# Side-chain requirements at the interface of a minibinder with a bacterial STAS domain

The target was a bacterial STAS domain-containing protein: MGPVESNTEMSIEVRNGNLHVRLQGAFGIDTAMILTSHISRRYREGSNVFIHTSGVTTVSPQSREMFQTMLGVYNLPVKHIYLMGEKGFKICHDGGRVIVRNTSGSRKKCGNSCKNCR

The starting design was a 93-residue minibinder: NEEEEEEELEEEEEEELTEEDIEEIYKLGERLGFSPEVVEFVLKILSPLQKRALLLFLRKVRENRKKGKNKKYKRAFKRIIKIIEREAKEEAQ

A model of the two together, with the target as the first chain:
């Protein structure tokens, strides 16, 4: 059973007032545009957004910059948007946070620089 | 008491935009100061999904223009075009 690569799928749910997005498949510039649009439609002021990246198979080189751009277009609160999982480092916007399981401290500074600039 | 909502987004893979959607893209791009030639160039290199994503962006810009933020959105659109061009070059190799 190979990974799911041909399409990007998103599921969105609200849990305890916070928005949870689960991604599957390739994360491209179109994914970044659509994801931020969906977040913008559903985001409630003061809540957090958790973007789960465990199902992400690839991250295109330009998608981080697109993600950053679209967050600004939609005026989304970057400090409330968290990327869950290691692929988050490839996606994460300036000022964002990446949380990885079983790794203390690795969630600290995503916006300092793009250490995993790929 | 906050309600838990679960909403699963179906894939929005419409393979083709309608002619009305395309006309809307041209109209909204013109409002941002982009000629039909620039818009046509962008549409030639975008996939169907990317075209839909562009339309969603332009509609959001329209919703927010009431506040005189035209220069912000023009800059954002230029950046989006640059990002798309770079990705197209990398894919062409």
């Amino acid at each position: 059973m190979g990974p799911v690569e041909s399409n990007t799928e998103m599921s969105i749910e609200v849990r305890n007032g916070n928005l949870h997005v689960r991604l599957q498949g390739a994360f491209g510039i179109d994914t970044a545009m659509i994801l931020t649009s969906h977040i913008s439609r559903r985001y409630r002021e003061g809540s957090n957004v958790f973007i789960h990246t465990s199902g992400v198979t690839t991250v295109s080189p330009q998608s981080r910059e697109m993600f950053q751009t679209m967050l600004g277009v939609y005026n989304l609160p970057v400090k409330h948007i968290y990327l869950m999982g290691e692929k988050g480092f490839k996606i994460c916007h300036d000022g964002g946070r990446v949380i990885v399981r079983n790794t203390s401290g690795s969630r600290k500074k995503c916006g300092n620089s793009c250490k995993n600039c790929r | 008491n906050e309600e838990e909502e679960e909403e699963e987004l179906e894939e929005e893979e419409e393979e083709e935009l309608t002619e009305e959607d395309i006309e809307e893209i041209y109209k909204l791009g013109e409002r941002l100061g982009f000629s039909p030639e620039v818009v046509e160039f962008v549409l030639k290199i975008l996939s169907p999904l990317q075209k839909r994503a562009l339309l969603l962006f332009l509609r959001k810009v329209r919703e927010n223009r009431k506040k005189g933020k035209n220069k912000k959105y023009k800059r954002a659109f230029k950046r989006i075009i640059k990002i798309i061009e770079r990705e197209a070059k990398e894919e062409a190799q």

The site lay mainly on the target's helices. Binder helix 3 ran past target D30, M33, M70, V73 and Y74, while binder helix 4 covered I29, Q62, E65, M66 and T69. All structures and binding effects described here came from computation, not experiment. Each variant was built on, and compared with, the best design up to that point, termed the template.

## The edge strand and the flanking helices

Applied to the starting design, E10L and E87N together were predicted to favor binding. Binder E10 had made no steady contact, whereas L10 hydrogen-bonded backbone to backbone with target M10 and packed against M10, I12 and H38. In helix 4, N87 kept the contacts of E87 with target I29 and Q62. A leucine plausibly suited the largely nonpolar patch beside the strand, although neither mutation was tested alone. This variant became the template.

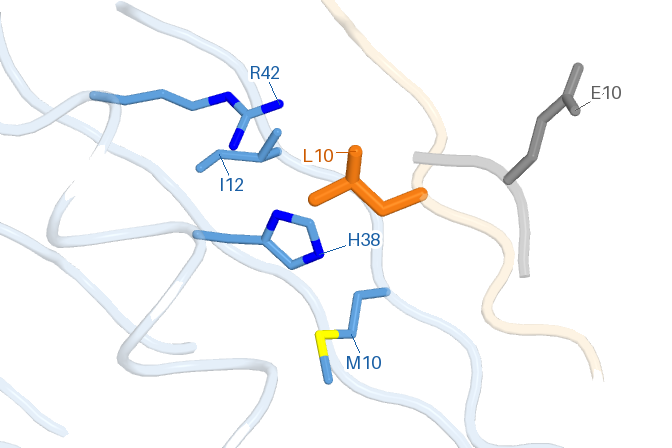
E10L beside target M10, I12, H38 and R42, with the old side chain in gray, the new one in orange and target residues in blue. These views use one predicted model apiece and draw its polar contacts as dashes; the text counts only contacts that most of the models share.

For the E5H and L56Q variant, binding was expected to be on par with the template's. Binder loop residue 5 lost its packing against target R15. In helix 3, L56 had only grazed target S37 and Y74, and Q56 hydrogen-bonded to S37. The exchange brought no net benefit, and the template was kept.

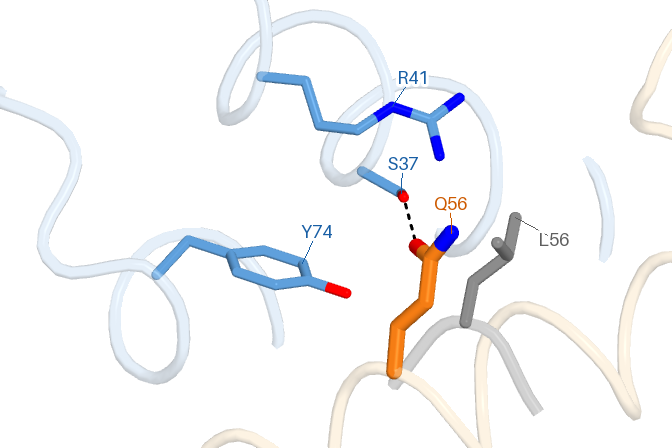
L56Q with target S37, R41 and Y74.

Introducing E12A and I83R led to a large predicted loss of binding. Binder E12, in a loop, had rested against target I34, and I83, in helix 4, against E65 and M66. The variant could not be placed reliably on the target, so its contacts were unknown. Shortening residue 12 or putting a charge beside M66 might each have been responsible, and both mutations were discarded.

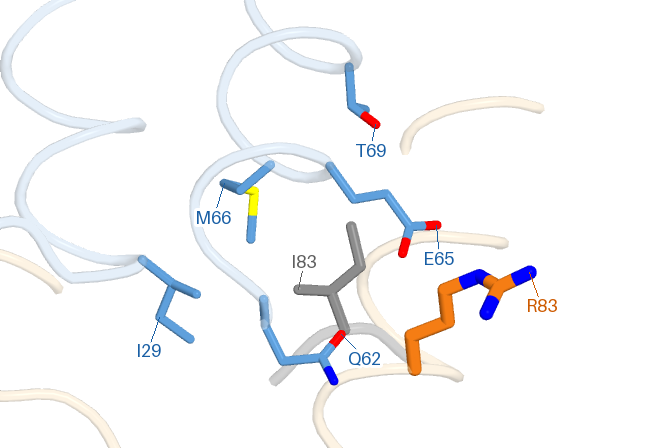
I83R, with the variant laid onto the template's pose, near target I29, Q62, E65, M66 and T69.

The modelled affinity of the L10I and L49V variant matched the template's. Binder I10 reproduced the backbone pairing and packing of leucine, while V49 in helix 3 retained target I34 and also touched D30. Both positions appeared to accept another aliphatic shape, but the template was unchanged.

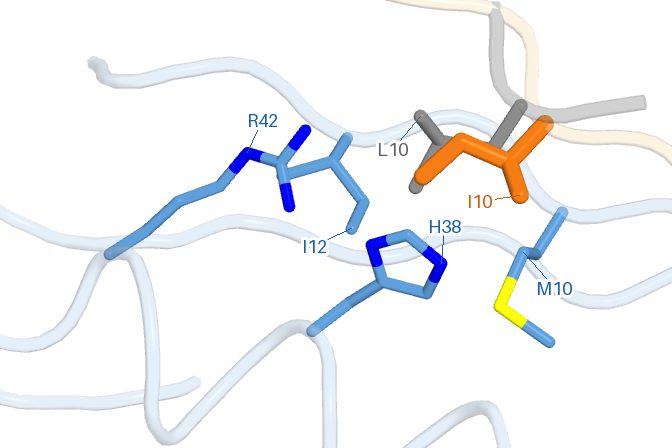
L10I with target M10, I12, H38 and R42.

E2L was computed to be binding-neutral and was not retained. Neither side chain at this N-terminal loop position made steady contact with the target. A hydrogen bond from binder E7 to target S11 appeared, but it also arose in unrelated variants and probably owed little to this mutation.

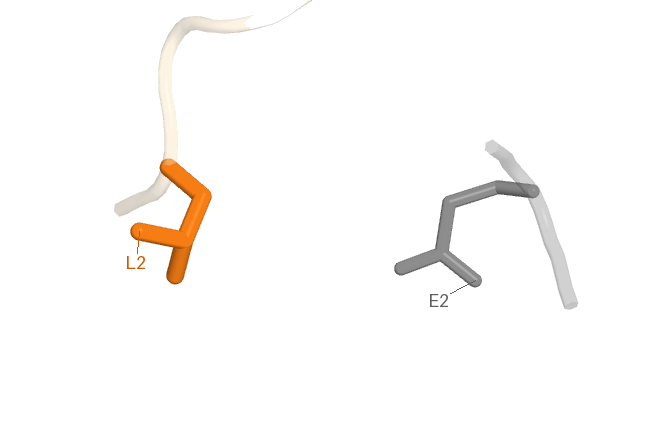
E2L, with the old binder laid onto the new pose and no target residue near enough to be drawn.

## Helix packing from D30 to Y74

With A53W and I80L, the expectation was weaker binding than the template's. In helix 3, W53 added target I34 to the M33 contact of alanine. In helix 4, L80 added T69 to the M66 and M70 contacts of isoleucine. The added contacts did not explain the loss. Tryptophan may have been too bulky for this spot, though its effect could not be separated from that of I80L. Neither was kept.

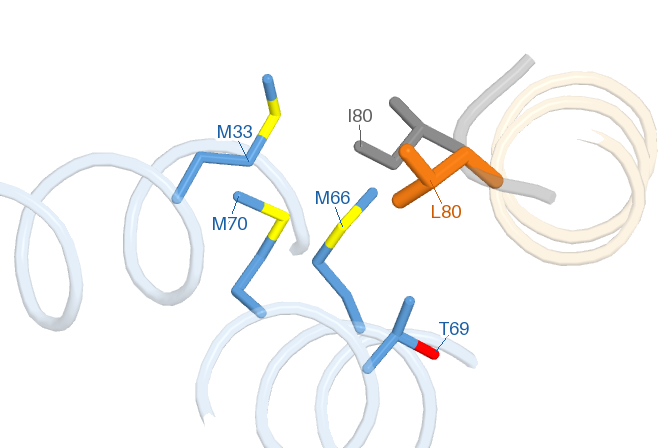
I80L among target M33, M66, T69 and M70.

Substituting L49M produced no change in predicted binding. The flexible methionine lay against target D30, where leucine had lain against I34, and binder E7 formed a salt bridge with target R22. Leucine remained in the template.

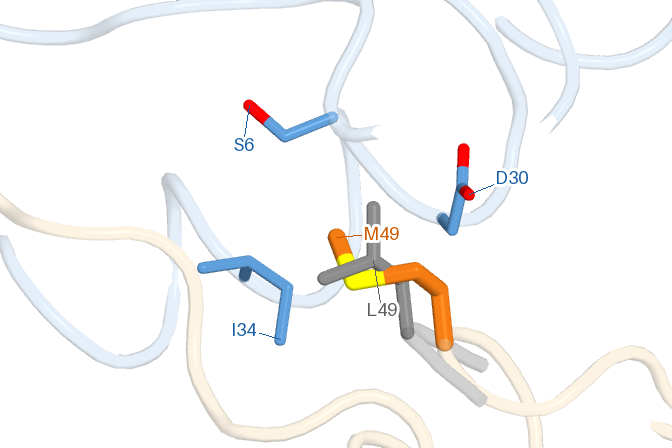
L49M with target S6, D30 and I34.

The affinity of the K60F variant appeared higher than the template's in the model. In helix 3, K60 had hydrogen-bonded to target S40 and packed against Y74. F60 gave up the hydrogen bond but contacted both V73 and Y74, and the bond between binder E7 and target S11 reappeared. An aromatic ring probably covered this hydrophobic patch better than a charged, flexible chain. K60F was carried forward.

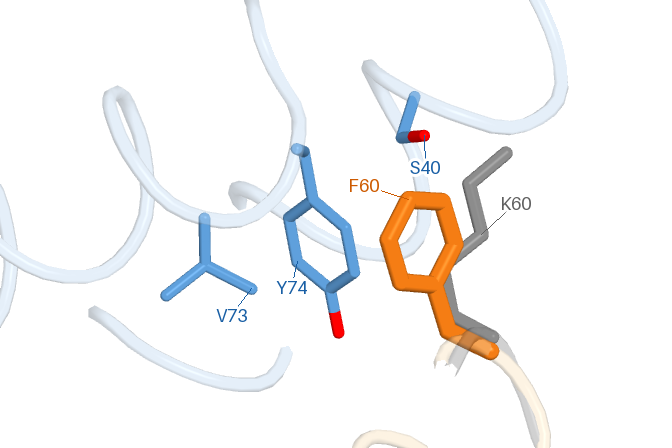
K60F with target S40, V73 and Y74.

## Polar contacts around E65, S11 and D30

On this template, R79T had a neutral computed effect. Threonine in helix 4 kept the packing against target T69 but lost arginine's salt bridge to E65. Binder E12 also lost touch with target I34, and binder I80 with M33. The salt bridge thus seemed dispensable, although R79 was left in place.

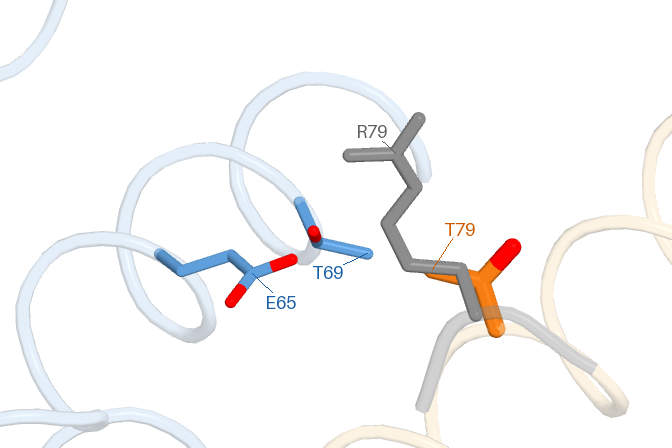
R79T with target E65 and T69.

Binding of the E7M variant was expected to equal the template's. Glutamate in the binder strand had hydrogen-bonded to target S11 while lying close to the like charge of E13, whereas methionine simply packed against E13. Relief of repulsion may have offset the lost bond. The mutation was not adopted.

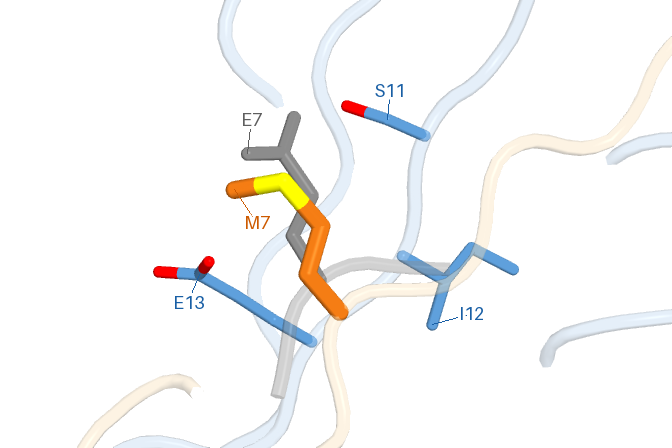
E7M with target S11, I12 and E13.

When the binder took on Q50A and A53G, the result was a large predicted improvement in binding. A50 still packed against target D30 but lacked glutamine's hydrogen bond to it, and G53 only brushed M33 and I34, against which alanine had packed. Meanwhile, binder S47 gained a hydrogen bond to D30, R52 reached I34 and E90 reached P61, while binder I80 and I84 lost contact with M33 and I29, respectively.

Smaller residues may have let helix 3 settle differently against the target. That reading agreed with the earlier A53W variant, but neither position was changed alone. The pair entered the template.

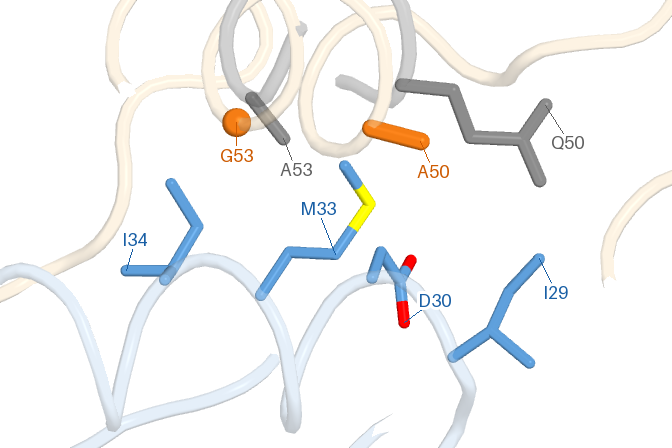
Q50A and A53G facing target I29, D30, M33 and I34.

## The interface margins and their neighbors

The E13D and L49M variant showed the same modelled affinity as the template and was set aside. Binder loop residue 13 had no steady contact in either form. M49 kept target D30 and I34 and extended to T8, again suggesting that position 49 tolerated several hydrophobic shapes.

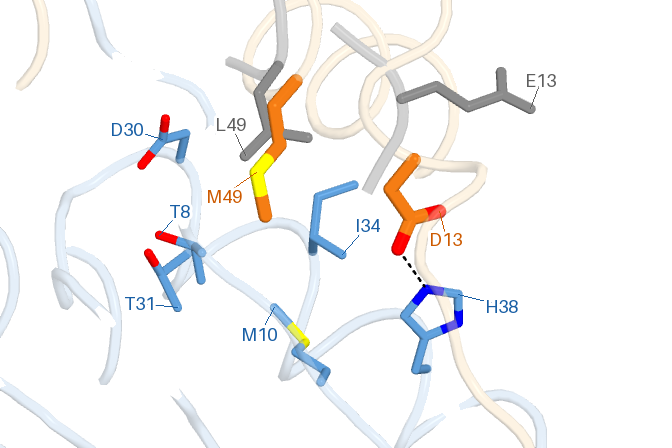
L49M and E13D with target T8, M10, D30, T31, I34 and H38.

L46M likewise was predicted neither to favor nor to disfavor binding, and was dropped. Neither leucine nor methionine in this binder loop engaged the target steadily, and the loss of packing between binder E90 and target P61 had no evident cost.

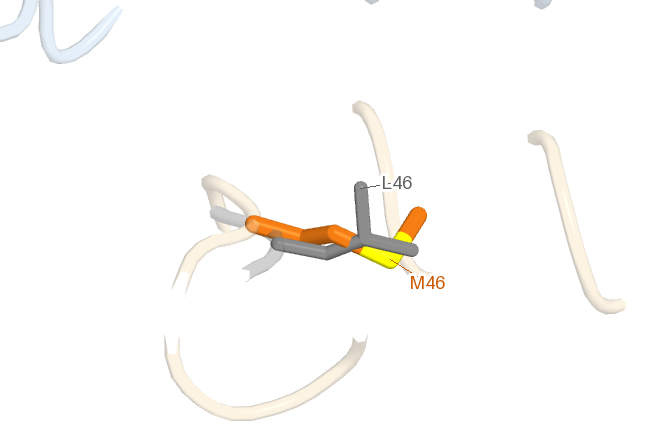
L46M, with no target residue close enough to be drawn.

For L56N, expected binding was level with the template's. Asparagine preserved leucine's packing against target S37 and added a hydrogen bond to it. A backbone hydrogen bond also linked binder F57 with target Y74, while binder E7 lost S11. As with glutamine, bonding to S37 gave no net gain, perhaps because it merely replaced bonds to water. L56 stayed.

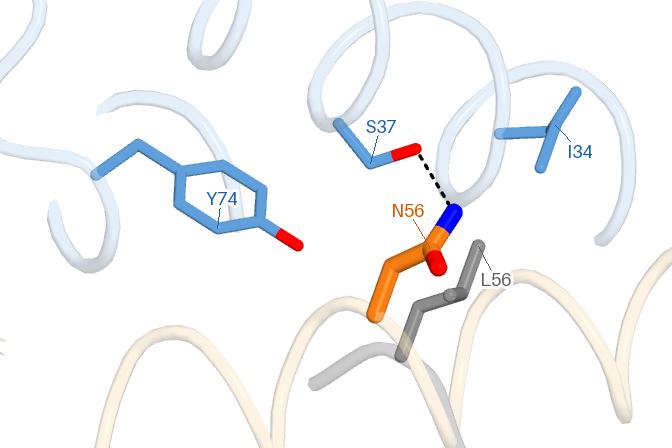
L56N with target I34, S37 and Y74.

Combining L46M with R79K left computed binding unchanged. Binder residue 46 again made no steady contact. K79 packed against target E65 and T69 without arginine's salt bridge, echoing the threonine result, and binder I84 regained I29. The template was retained.

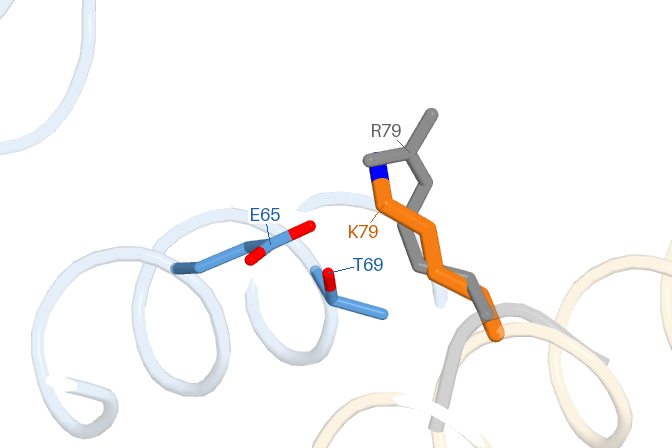
R79K with target E65 and T69.

The F60Y variant's predicted affinity was about the same as the template's. Tyrosine packed against target V73 and Y74 as phenylalanine had, although binder K72 lost its hydrogen bond to N75. The shared ring was presumably what mattered, with the hydroxyl adding nothing evident, and F60 was kept.

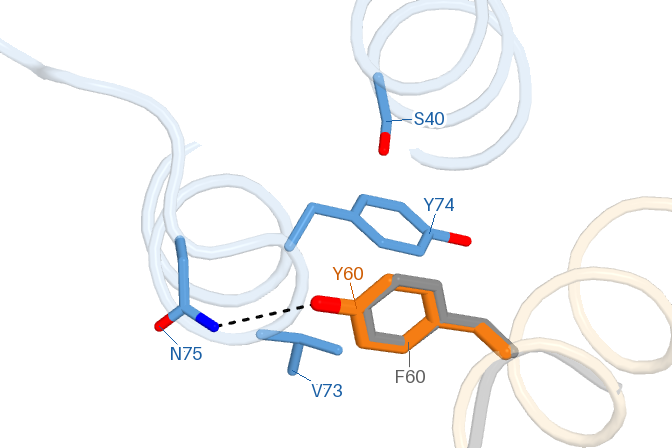
F60Y with target S40, V73, Y74 and N75.

## What the predictions favored

The best design carried E10L, Q50A, A53G, K60F and E87N. Its interface was modelled with confidence, and it was predicted to bind far better than the starting design.

Its sequence was: NEEEEEEELLEEEEEELTEEDIEEIYKLGERLGFSPEVVEFVLKILSPLAKRGLLLFLRFVRENRKKGKNKKYKRAFKRIIKIIERNAKEEAQ

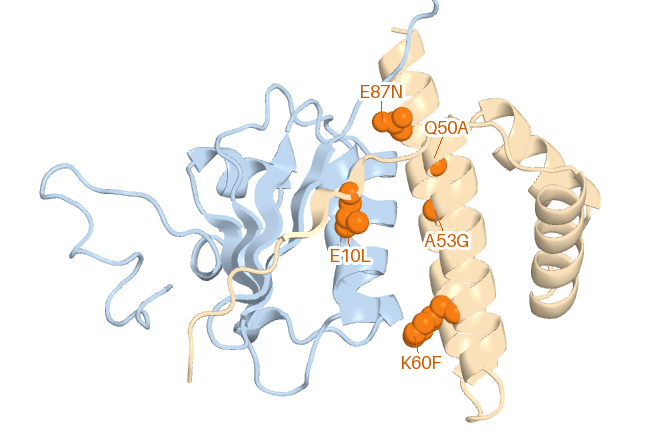
The final complex, with the target in pale blue, the binder in pale orange and side chains differing from the start as orange spheres.

The predictions favored a binder strand paired with target M10 and I12, with leucine or isoleucine at binder position 10, a feature introduced together with N87. In helix 3, they favored small residues at 50 and 53, tested as a pair, facing target D30, M33 and I34, and an aromatic ring at 60 against V73 and Y74. Binder F57, I80 and I83 supplied hydrophobic cover for target M66, M70 and V73. Around these lay polar contacts from binder E8 to R42, E12 to H38, S47 to D30, R86 to E65 and E90 to Q62, whose individual worth was not established.

Position 49 accepted several hydrophobic residues, and positions 7, 56 and 79 tolerated changes in chemistry. Neither hydrogen bonds to target S37 nor mutations at the noncontacting binder positions 2, 13 and 46 offered a predicted gain. The combinations to avoid, according to the models, were tryptophan at 53 with leucine at 80 and, above all, alanine at 12 with arginine at 83.